# Exploring a minibinder interface, step by step

The target was a quinolone resistance protein from Bacilli.

Target sequence: MKIEKPKIPEDLASANFQEIYYQEEPYLMNCIIANCTIDREKMDKIEFSKVIFKNVTFNEVSFRNIELTDVIFDNCDLSNVDFMGGSIHKVEFKSSKILGINLSEASLVNVSFNQCNLNLSSFGFASLKQVMFADCSLQNADFYQCKFKKVQYQRSDLNDVNFSQTSLKGIDISSTSFQSLSVSLEDLNGCEVSTEQAIGFARMLGLKIKE

Starting minibinder sequence: KKSEELDWPGVGKGTVHFDGDIKLDKKNFKPSFLFSAVLELIRENEDELTEEEKEELKDKFWKLKKKLIKEFLK

Co-folded model of the target and the binder:
Amino acid sequence: MKIEKPKIPEDLASANFQEIYYQEEPYLMNCIIANCTIDREKMDKIEFSKVIFKNVTFNEVSFRNIELTDVIFDNCDLSNVDFMGGSIHKVEFKSSKILGINLSEASLVNVSFNQCNLNLSSFGFASLKQVMFADCSLQNADFYQCKFKKVQYQRSDLNDVNFSQTSLKGIDISSTSFQSLSVSLEDLNGCEVSTEQAIGFARMLGLKIKE
Amino acid sequence: KKSEELDWPGVGKGTVHFDGDIKLDKKNFKPSFLFSAVLELIRENEDELTEEEKEELKDKFWKLKKKLIKEFLK
């Protein structure tokens, strides 16, 4: 699977988030925001285009219906950030804490999460197209009633993830770890699993495995 | 339509009140799934809610989910 990466110029000027208050519209572009805390900001339809966030903490931030295009979050803390209804296109989340993030009803296209903590995150009713989770922790994450097209989970912890009402057809979870999942038989149709995982699903369905 | 009982896989048992109150059994509680359950209920009652009422409910329950996550992690 190929994921289109963010297109960001190599020579970005440094900026700070407070510059957004001098704009007529809530957007920032063509900059790097680094080594700071964005504290208790609430904005609807804020836009970031061609932006790198590096070593940034988002404390008590709500950016509903956010528009992200060509953005990188590198070593950021996005815990409990509200991106509900966001449009997330060509974005990389790298080595970041994304615990409890709200991505419900969001549209993600060409997005990668690499070495991220997404425990307790909310993706309910989201659309994910060409999305990769690599070396991530997704414990207790919620993918209720998502639309998946070309979604991959590689070497990720999926324990206690909710996949109810989300078709896993063509999705390979064989390199993931979990003790339990919330999923139905119909959602598992066409899902690629390891032998051990297949035995685990049989136990969830009430089969007793003789050894 | 004042409340709905919550009995989803992975969430546990509880009652969602449309005035924003939720009563949950803490032993079976999984706060990460709460918000999807609430969004489903909002969608099922779409014809009876204004857009402002829907947004108010989403705000209240997201704030509640964040509180419950912090308690869950303690």

All structures and outcomes here were computed, and none was measured in an experiment.

## Step 1: Trp62 and Lys70

The binder received histidine in place of Trp62 and tyrosine in place of Lys70, both in its second helix. Trp62 had covered the target's Asn80, Asp82, Ile101 and Asn102, while Lys70 had formed a salt bridge with target Glu60.

Predicted binding was weaker, so the starting design remained the parent sequence, the best so far. His62 touched only target Asp82 and Asn102, hydrogen-bonding to the latter, and Tyr70 found no lasting partner. Reduced coverage, the lost charge pair or both probably hurt.

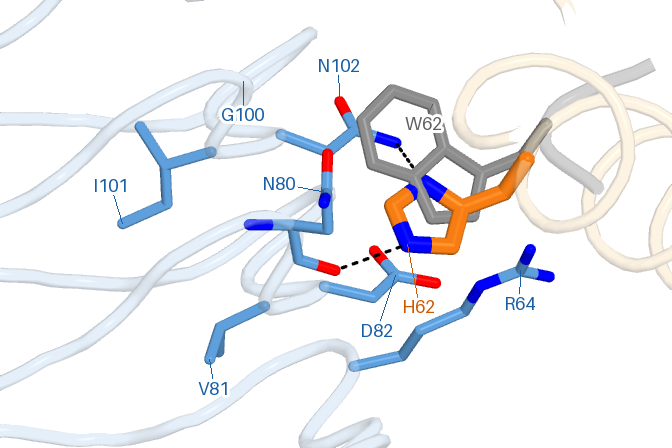
Histidine in place of Trp62 near target Asp82 and Asn102, with the old side chain gray, the new one orange and target residues blue. These views use one predicted model apiece and draw its polar contacts as dashes; the text counts only contacts that most of the models share.

## Step 2: Phe35 and Leu39

The first helix took methionine in place of Phe35 and valine in place of Leu39. Phe35 had rested against target Met84 and Ser104, and Leu39 against target Phe125.

The pair was expected to enhance affinity and entered the parent sequence. Met35 reached target Met84, Asn102 and Ser122, while Val39 met target Glu105 and Phe125. The backbone of binder Ser32 also gained a hydrogen bond to target Ser122. Slimmer side chains may have let the helix settle more snugly.

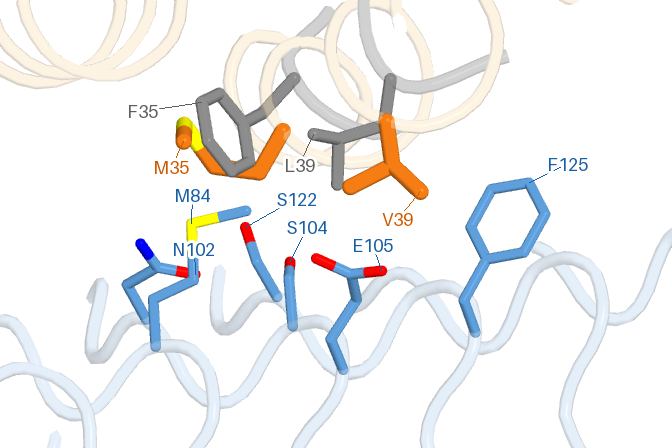
Methionine in place of Phe35 and valine in place of Leu39, with target Met84, Ser122 and Phe125.

## Step 3: Val39 and Glu40

Next came aspartate in place of Val39 and lysine in place of Glu40. Both first-helix residues had touched target Phe125, and Glu40 had hydrogen-bonded to target Tyr144.

This variant was inferior by the score and was dropped. Asp39 sat close to the target's Glu105, and Lys40 only grazed the two aromatic rings. Repulsion between the acids and the missing hydrogen bond were both plausible causes.

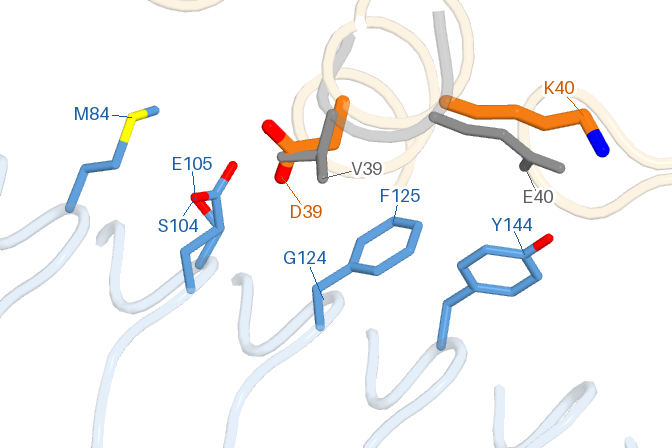
Aspartate in place of Val39 and lysine in place of Glu40, with target Glu105, Phe125 and Tyr144.

## Step 4: Gly10 and Arg43

This step put alanine in place of Gly10, a loop residue skimming target Ser182, and phenylalanine in place of Arg43. From the first helix, Arg43 had formed a salt bridge with target Glu105 and leaned on target Phe125.

Predicted binding was far weaker, and neither replacement was kept. Phe43 made no consistent contact, and Ala10 remained peripheral. Arginine probably suited this spot because it offered both a positive charge for the acid and a long side chain for the ring.

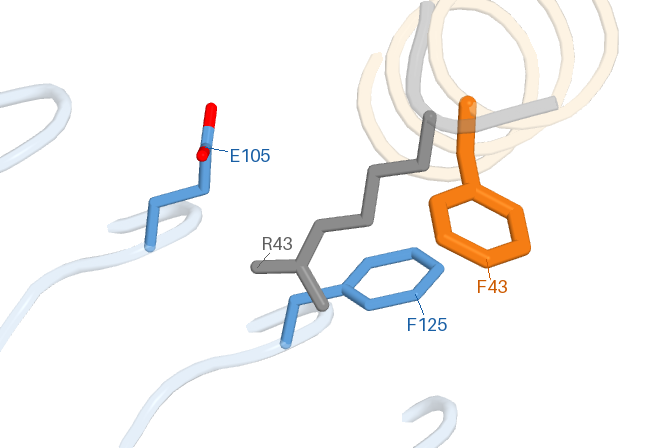
Phenylalanine in place of Arg43, with target Glu105 and Phe125.

## Step 5: Phe33 and Lys66

The replacements were proline in place of Phe33, early in the first helix, and leucine in place of Lys66, in the second. The old residues had touched target Tyr144 and Asn80, respectively.

Expected affinity was about the same, and the parent sequence stood. Pro33 merely brushed target Asp142, while Leu66 preserved the contact with target Asn80. The aromatic ring at binder position 33 appeared dispensable.

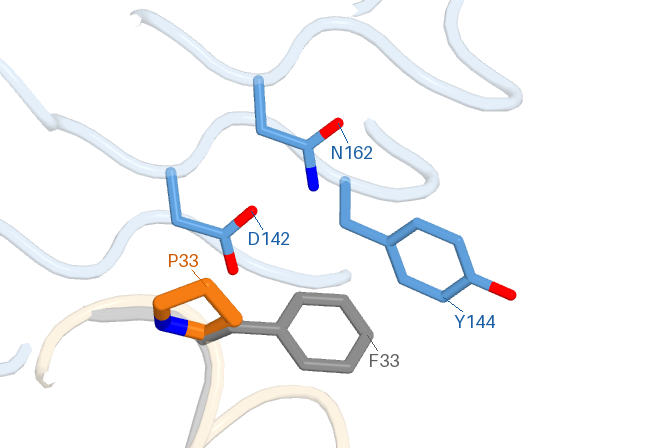
Proline in place of Phe33, with target Asp142, Tyr144 and Asn162.

## Step 6: Pro31 and Lys65

The binder took arginine in place of Pro31 and threonine in place of Lys65. Pro31, in the first helix, had lightly touched target Leu120. Lys65, in the second, had hydrogen-bonded to target Ser122 and the backbone of target Gly100 and Leu120.

The changes were expected to reduce affinity and were discarded. Neither new residue held on to the target, and the binder shifted position. Threonine was probably too short to reach lysine's partners, though losing the rigid proline may also have mattered.

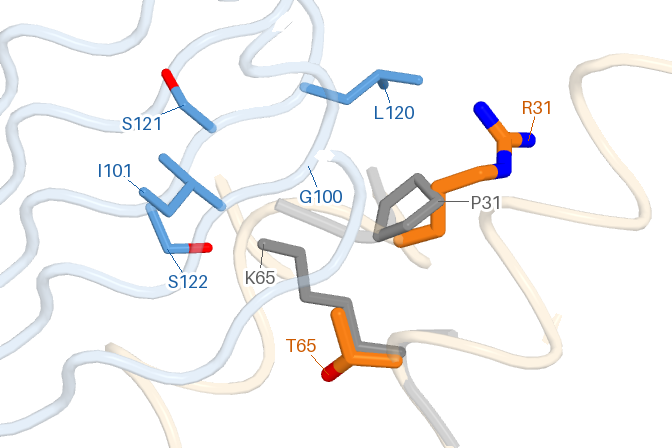
Threonine in place of Lys65 and arginine in place of Pro31, with target Gly100, Leu120 and Ser122.

## Step 7: Phe33 and Phe72

This variant carried arginine in place of Phe33 and tyrosine in place of Phe72. Phe33 had contacted target Tyr144, while Phe72, late in the second helix, had lain against target Leu120 and Asn140.

By the score it was roughly level with the parent sequence, which stayed. Arg33 met target Asp142 and Asn162 and hydrogen-bonded to target Ser182, but Tyr72 retained only target Leu120. Gains and losses may have cancelled.

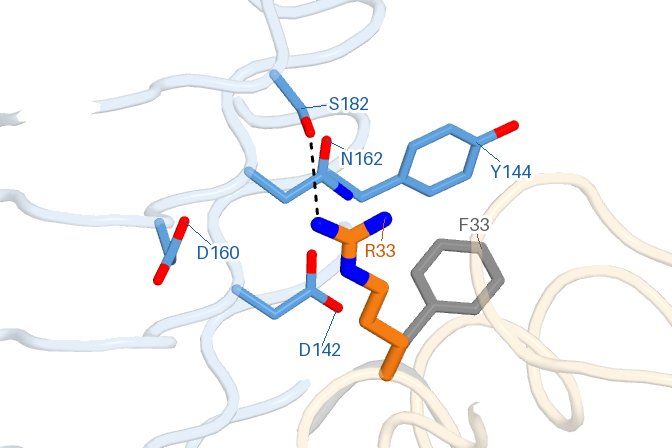
Arginine in place of Phe33, with target Asp142, Asn162 and Ser182.

## Step 8: Lys1, Glu4, Phe33 and Trp62

Four replacements came together: methionine in place of Lys1, leucine in place of Glu4, arginine in place of Phe33 and methionine in place of Trp62. The first two, near the binder's N-terminus, had no regular target partners. Phe33 had touched target Tyr144, and Trp62 had covered target Asn80, Val81, Asp82 and Asn102.

Predicted binding was stronger, and all four were carried forward. Met1 and Leu4 stayed off the interface, Arg33 hydrogen-bonded to target Ser182, and Met62 lay against target Asn80 and Asn102. Binder Trp8 also regained contact with target Tyr144. Flexible side chains may have fitted these polar patches better, but no single replacement could be credited.

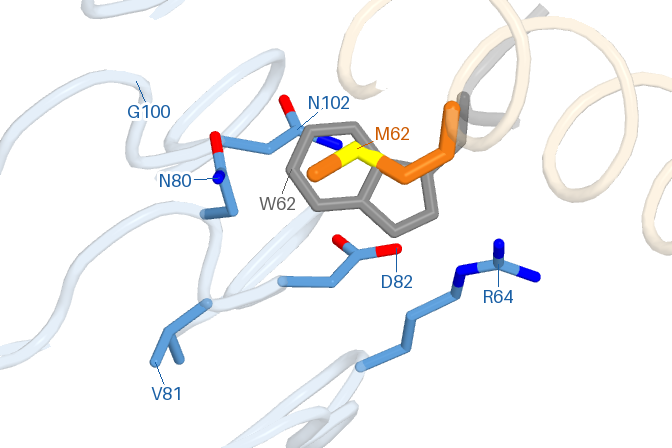
Methionine in place of Trp62, with target Asn80, Asp82 and Asn102.

## Step 9: Ser32 and Met62

Here the binder had leucine in place of Ser32 and glutamate in place of Met62. Ser32, in the first helix, had nestled against target Leu120 and Ala141, hydrogen-bonding to target Ser122 and the backbone of target Asn140. Met62 had touched target Asn80 and Asn102.

The result was far inferior by the score and was set aside. Leu32 touched target Leu120 and Asn140 without those hydrogen bonds. Glu62 hydrogen-bonded to target Asn102 but approached the negative charge of target Asp82. Lost bonds and repulsion could each have contributed.

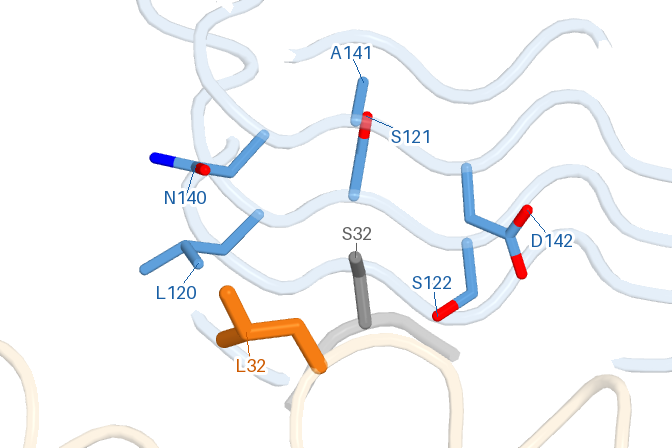
Leucine in place of Ser32, with target Leu120, Ser122 and Asn140.

## Step 10: Trp8 and Val38

This step introduced histidine in place of Trp8 and alanine in place of Val38. Trp8, on the first strand, had leaned on target Tyr144, whereas Val38, in the first helix, had no persistent target contact.

The design was superior by the score and became the parent sequence. His8 kept the tyrosine contact, and Ala38 stayed off the interface. Elsewhere, binder Lys30 gained a salt bridge with target Asp160, and binder Arg33 reached target Asp142. The replaced residues' own contacts did not explain the gain, which may have been indirect.

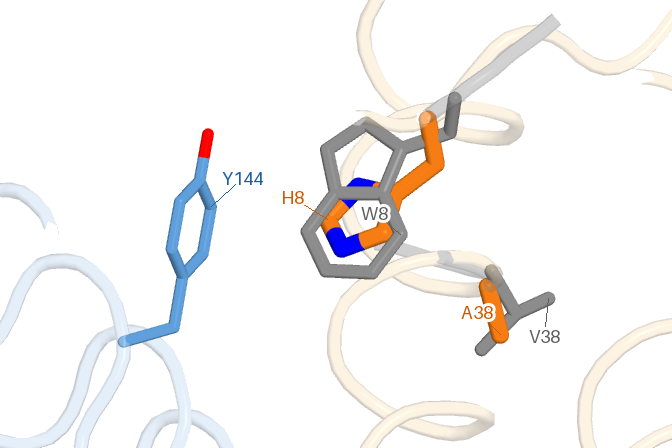
Histidine in place of Trp8 and alanine in place of Val38, with target Tyr144.

## Step 11: His8, Ser32, Val39 and Phe72

The binder received phenylalanine in place of His8, glycine in place of Ser32, leucine in place of Val39 and tyrosine in place of Phe72. Their target partners had included Tyr144, Asn140, Phe125 and Leu120, respectively.

Together they were expected to reduce affinity, and none was retained. Phe8 and Leu39 kept the old contacts, with Leu39 adding target Met84. Gly32 preserved only its backbone hydrogen bond to target Ser122, Tyr72 lost target Asn140, and binder Lys30 lost its salt bridge. Removing serine's side chain was one plausible cause.

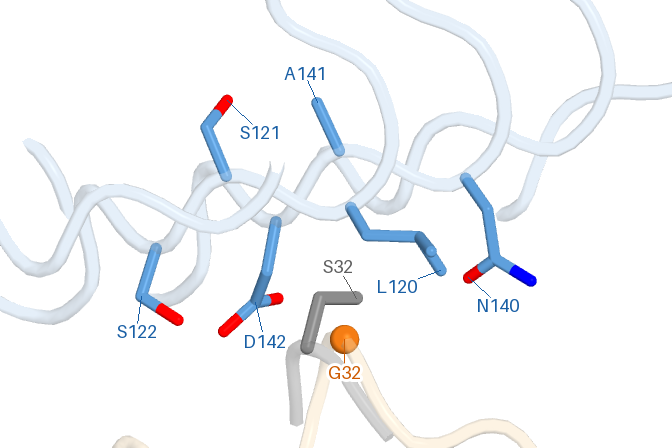
Glycine in place of Ser32, with target Ser122, Asn140 and Ala141.

## Step 12: Arg33 and Ser36

The first helix took tyrosine in place of Arg33 and valine in place of Ser36. The old residues had hydrogen-bonded to target Ser182 and Asp142, respectively.

Weaker predicted binding left the parent sequence unchanged. Tyr33 touched target Asn162, and Val36 met target Phe125 and Tyr144, but both hydrogen bonds disappeared. Packing alone apparently could not make up for them.

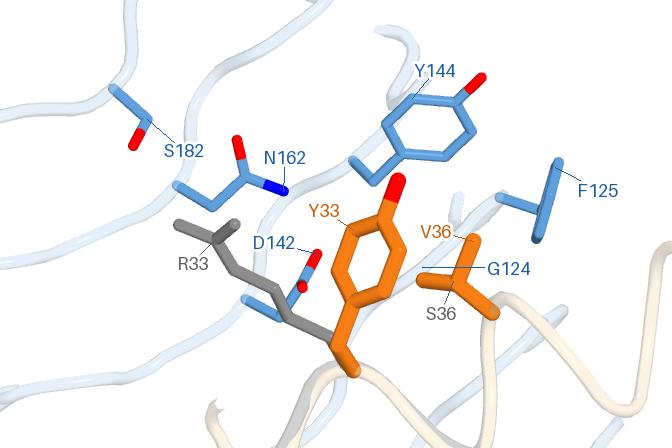
Valine in place of Ser36 and tyrosine in place of Arg33, with target Asp142, Tyr144 and Ser182.

## Step 13: Lys58 and Met62

The second helix received tryptophan in place of Lys58 and lysine in place of Met62. Lys58 had lain along target Arg64 and Met84, and Met62 along target Asp82 and Asn102.

This pair was inferior by the score and was dropped. Trp58 kept the same neighbors. Lys62 formed a salt bridge with target Asp82 and a hydrogen bond to target Ser62, but came near the positive target Arg64. That repulsion may have offset the new bonds, although tryptophan's bulk could also have hurt.

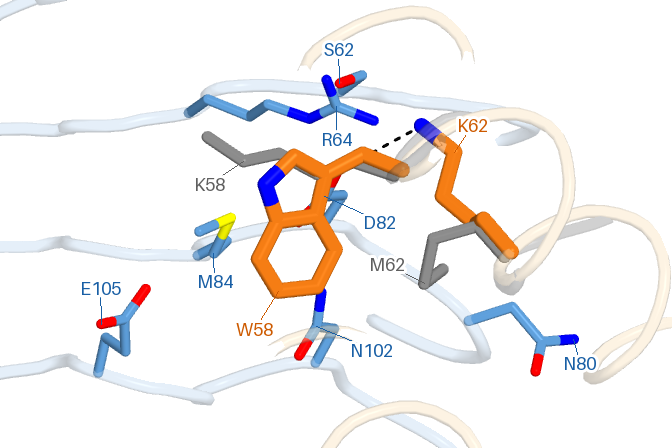
Lysine in place of Met62 and tryptophan in place of Lys58, with target Arg64, Asp82 and Met84.

## Step 14: Ser36 and Leu73

The replacements were lysine in place of Ser36 and asparagine in place of Leu73. Ser36 had hydrogen-bonded to target Asp142, and Leu73, at the end of the second helix, had touched target Leu99.

Predicted binding was much weaker, so the parent sequence stood. Lys36 touched target Tyr144 without pairing with target Asp142, and Asn73 hardly reached the target's Leu99 and Leu120. Lysine was perhaps too long for serine's role, and asparagine too polar for the leucine patch.

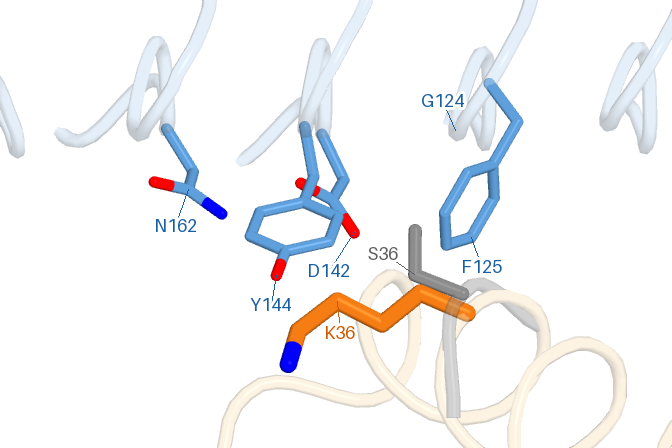
Lysine in place of Ser36, with target Asp142 and Tyr144.

## Step 15: Glu55 and Leu73

The second helix took tyrosine in place of Glu55 and isoleucine in place of Leu73. Glu55 had formed a salt bridge with target Arg64, and Leu73 had contacted target Leu99.

Expected affinity was essentially unchanged, and the pair was not adopted. Tyr55 rested against target Lys42 and Arg64, while Ile73 only skimmed target Leu99 and Leu120. The ring's new contacts may have balanced the losses.

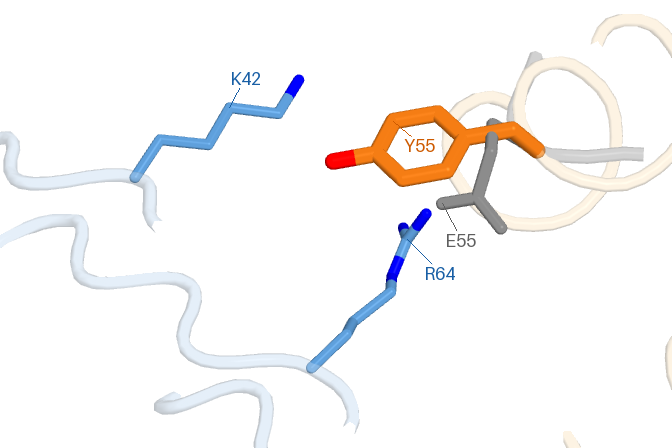
Tyrosine in place of Glu55, with target Lys42 and Arg64.

## The best design and what the predictions favored

The best design came from step 10 and was far superior to the start by the score. It carried the replacements Met1, Leu4, His8, Arg33, Met35, Ala38, Val39 and Met62.

Final sequence: MKSLELDHPGVGKGTVHFDGDIKLDKKNFKPSRLMSAAVELIRENEDELTEEEKEELKDKFMKLKKKLIKEFLK

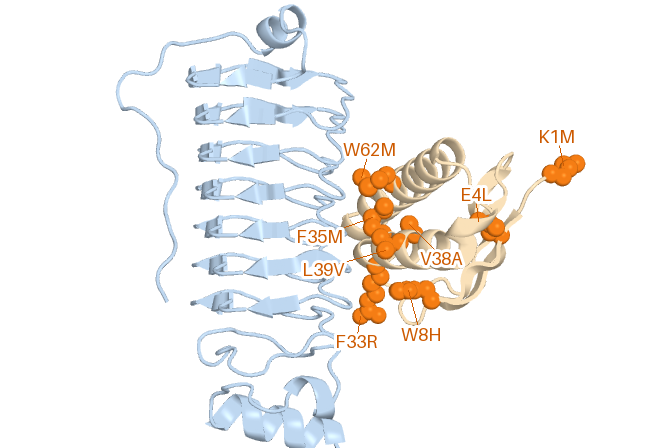
The final complex, with the target pale blue, the binder pale orange and side chains that differ from the start as orange spheres.

Because replacements always came in groups, preferences at single positions remained inferences. On the binder's first helix, the predictions favored small hydrogen-bonding serines at 32 and 36, facing target Asn140 and Asp142. They also favored methionine at 35 with valine at 39, Glu40 beside target Tyr144, and Arg43 paired with target Glu105. Position 33 was more tolerant. Just before this helix, binder Lys30 met target Asp160 in the best design.

On the second helix, the predictions favored neutral, flexible methionine at 62, a lysine at 65 long enough to reach the target's backbone, and a hydrophobic residue at 73 near target Leu99. They disfavored designs that removed either serine, put an acid at 39 or placed either charge at 62, where the target presented both Asp82 and Arg64.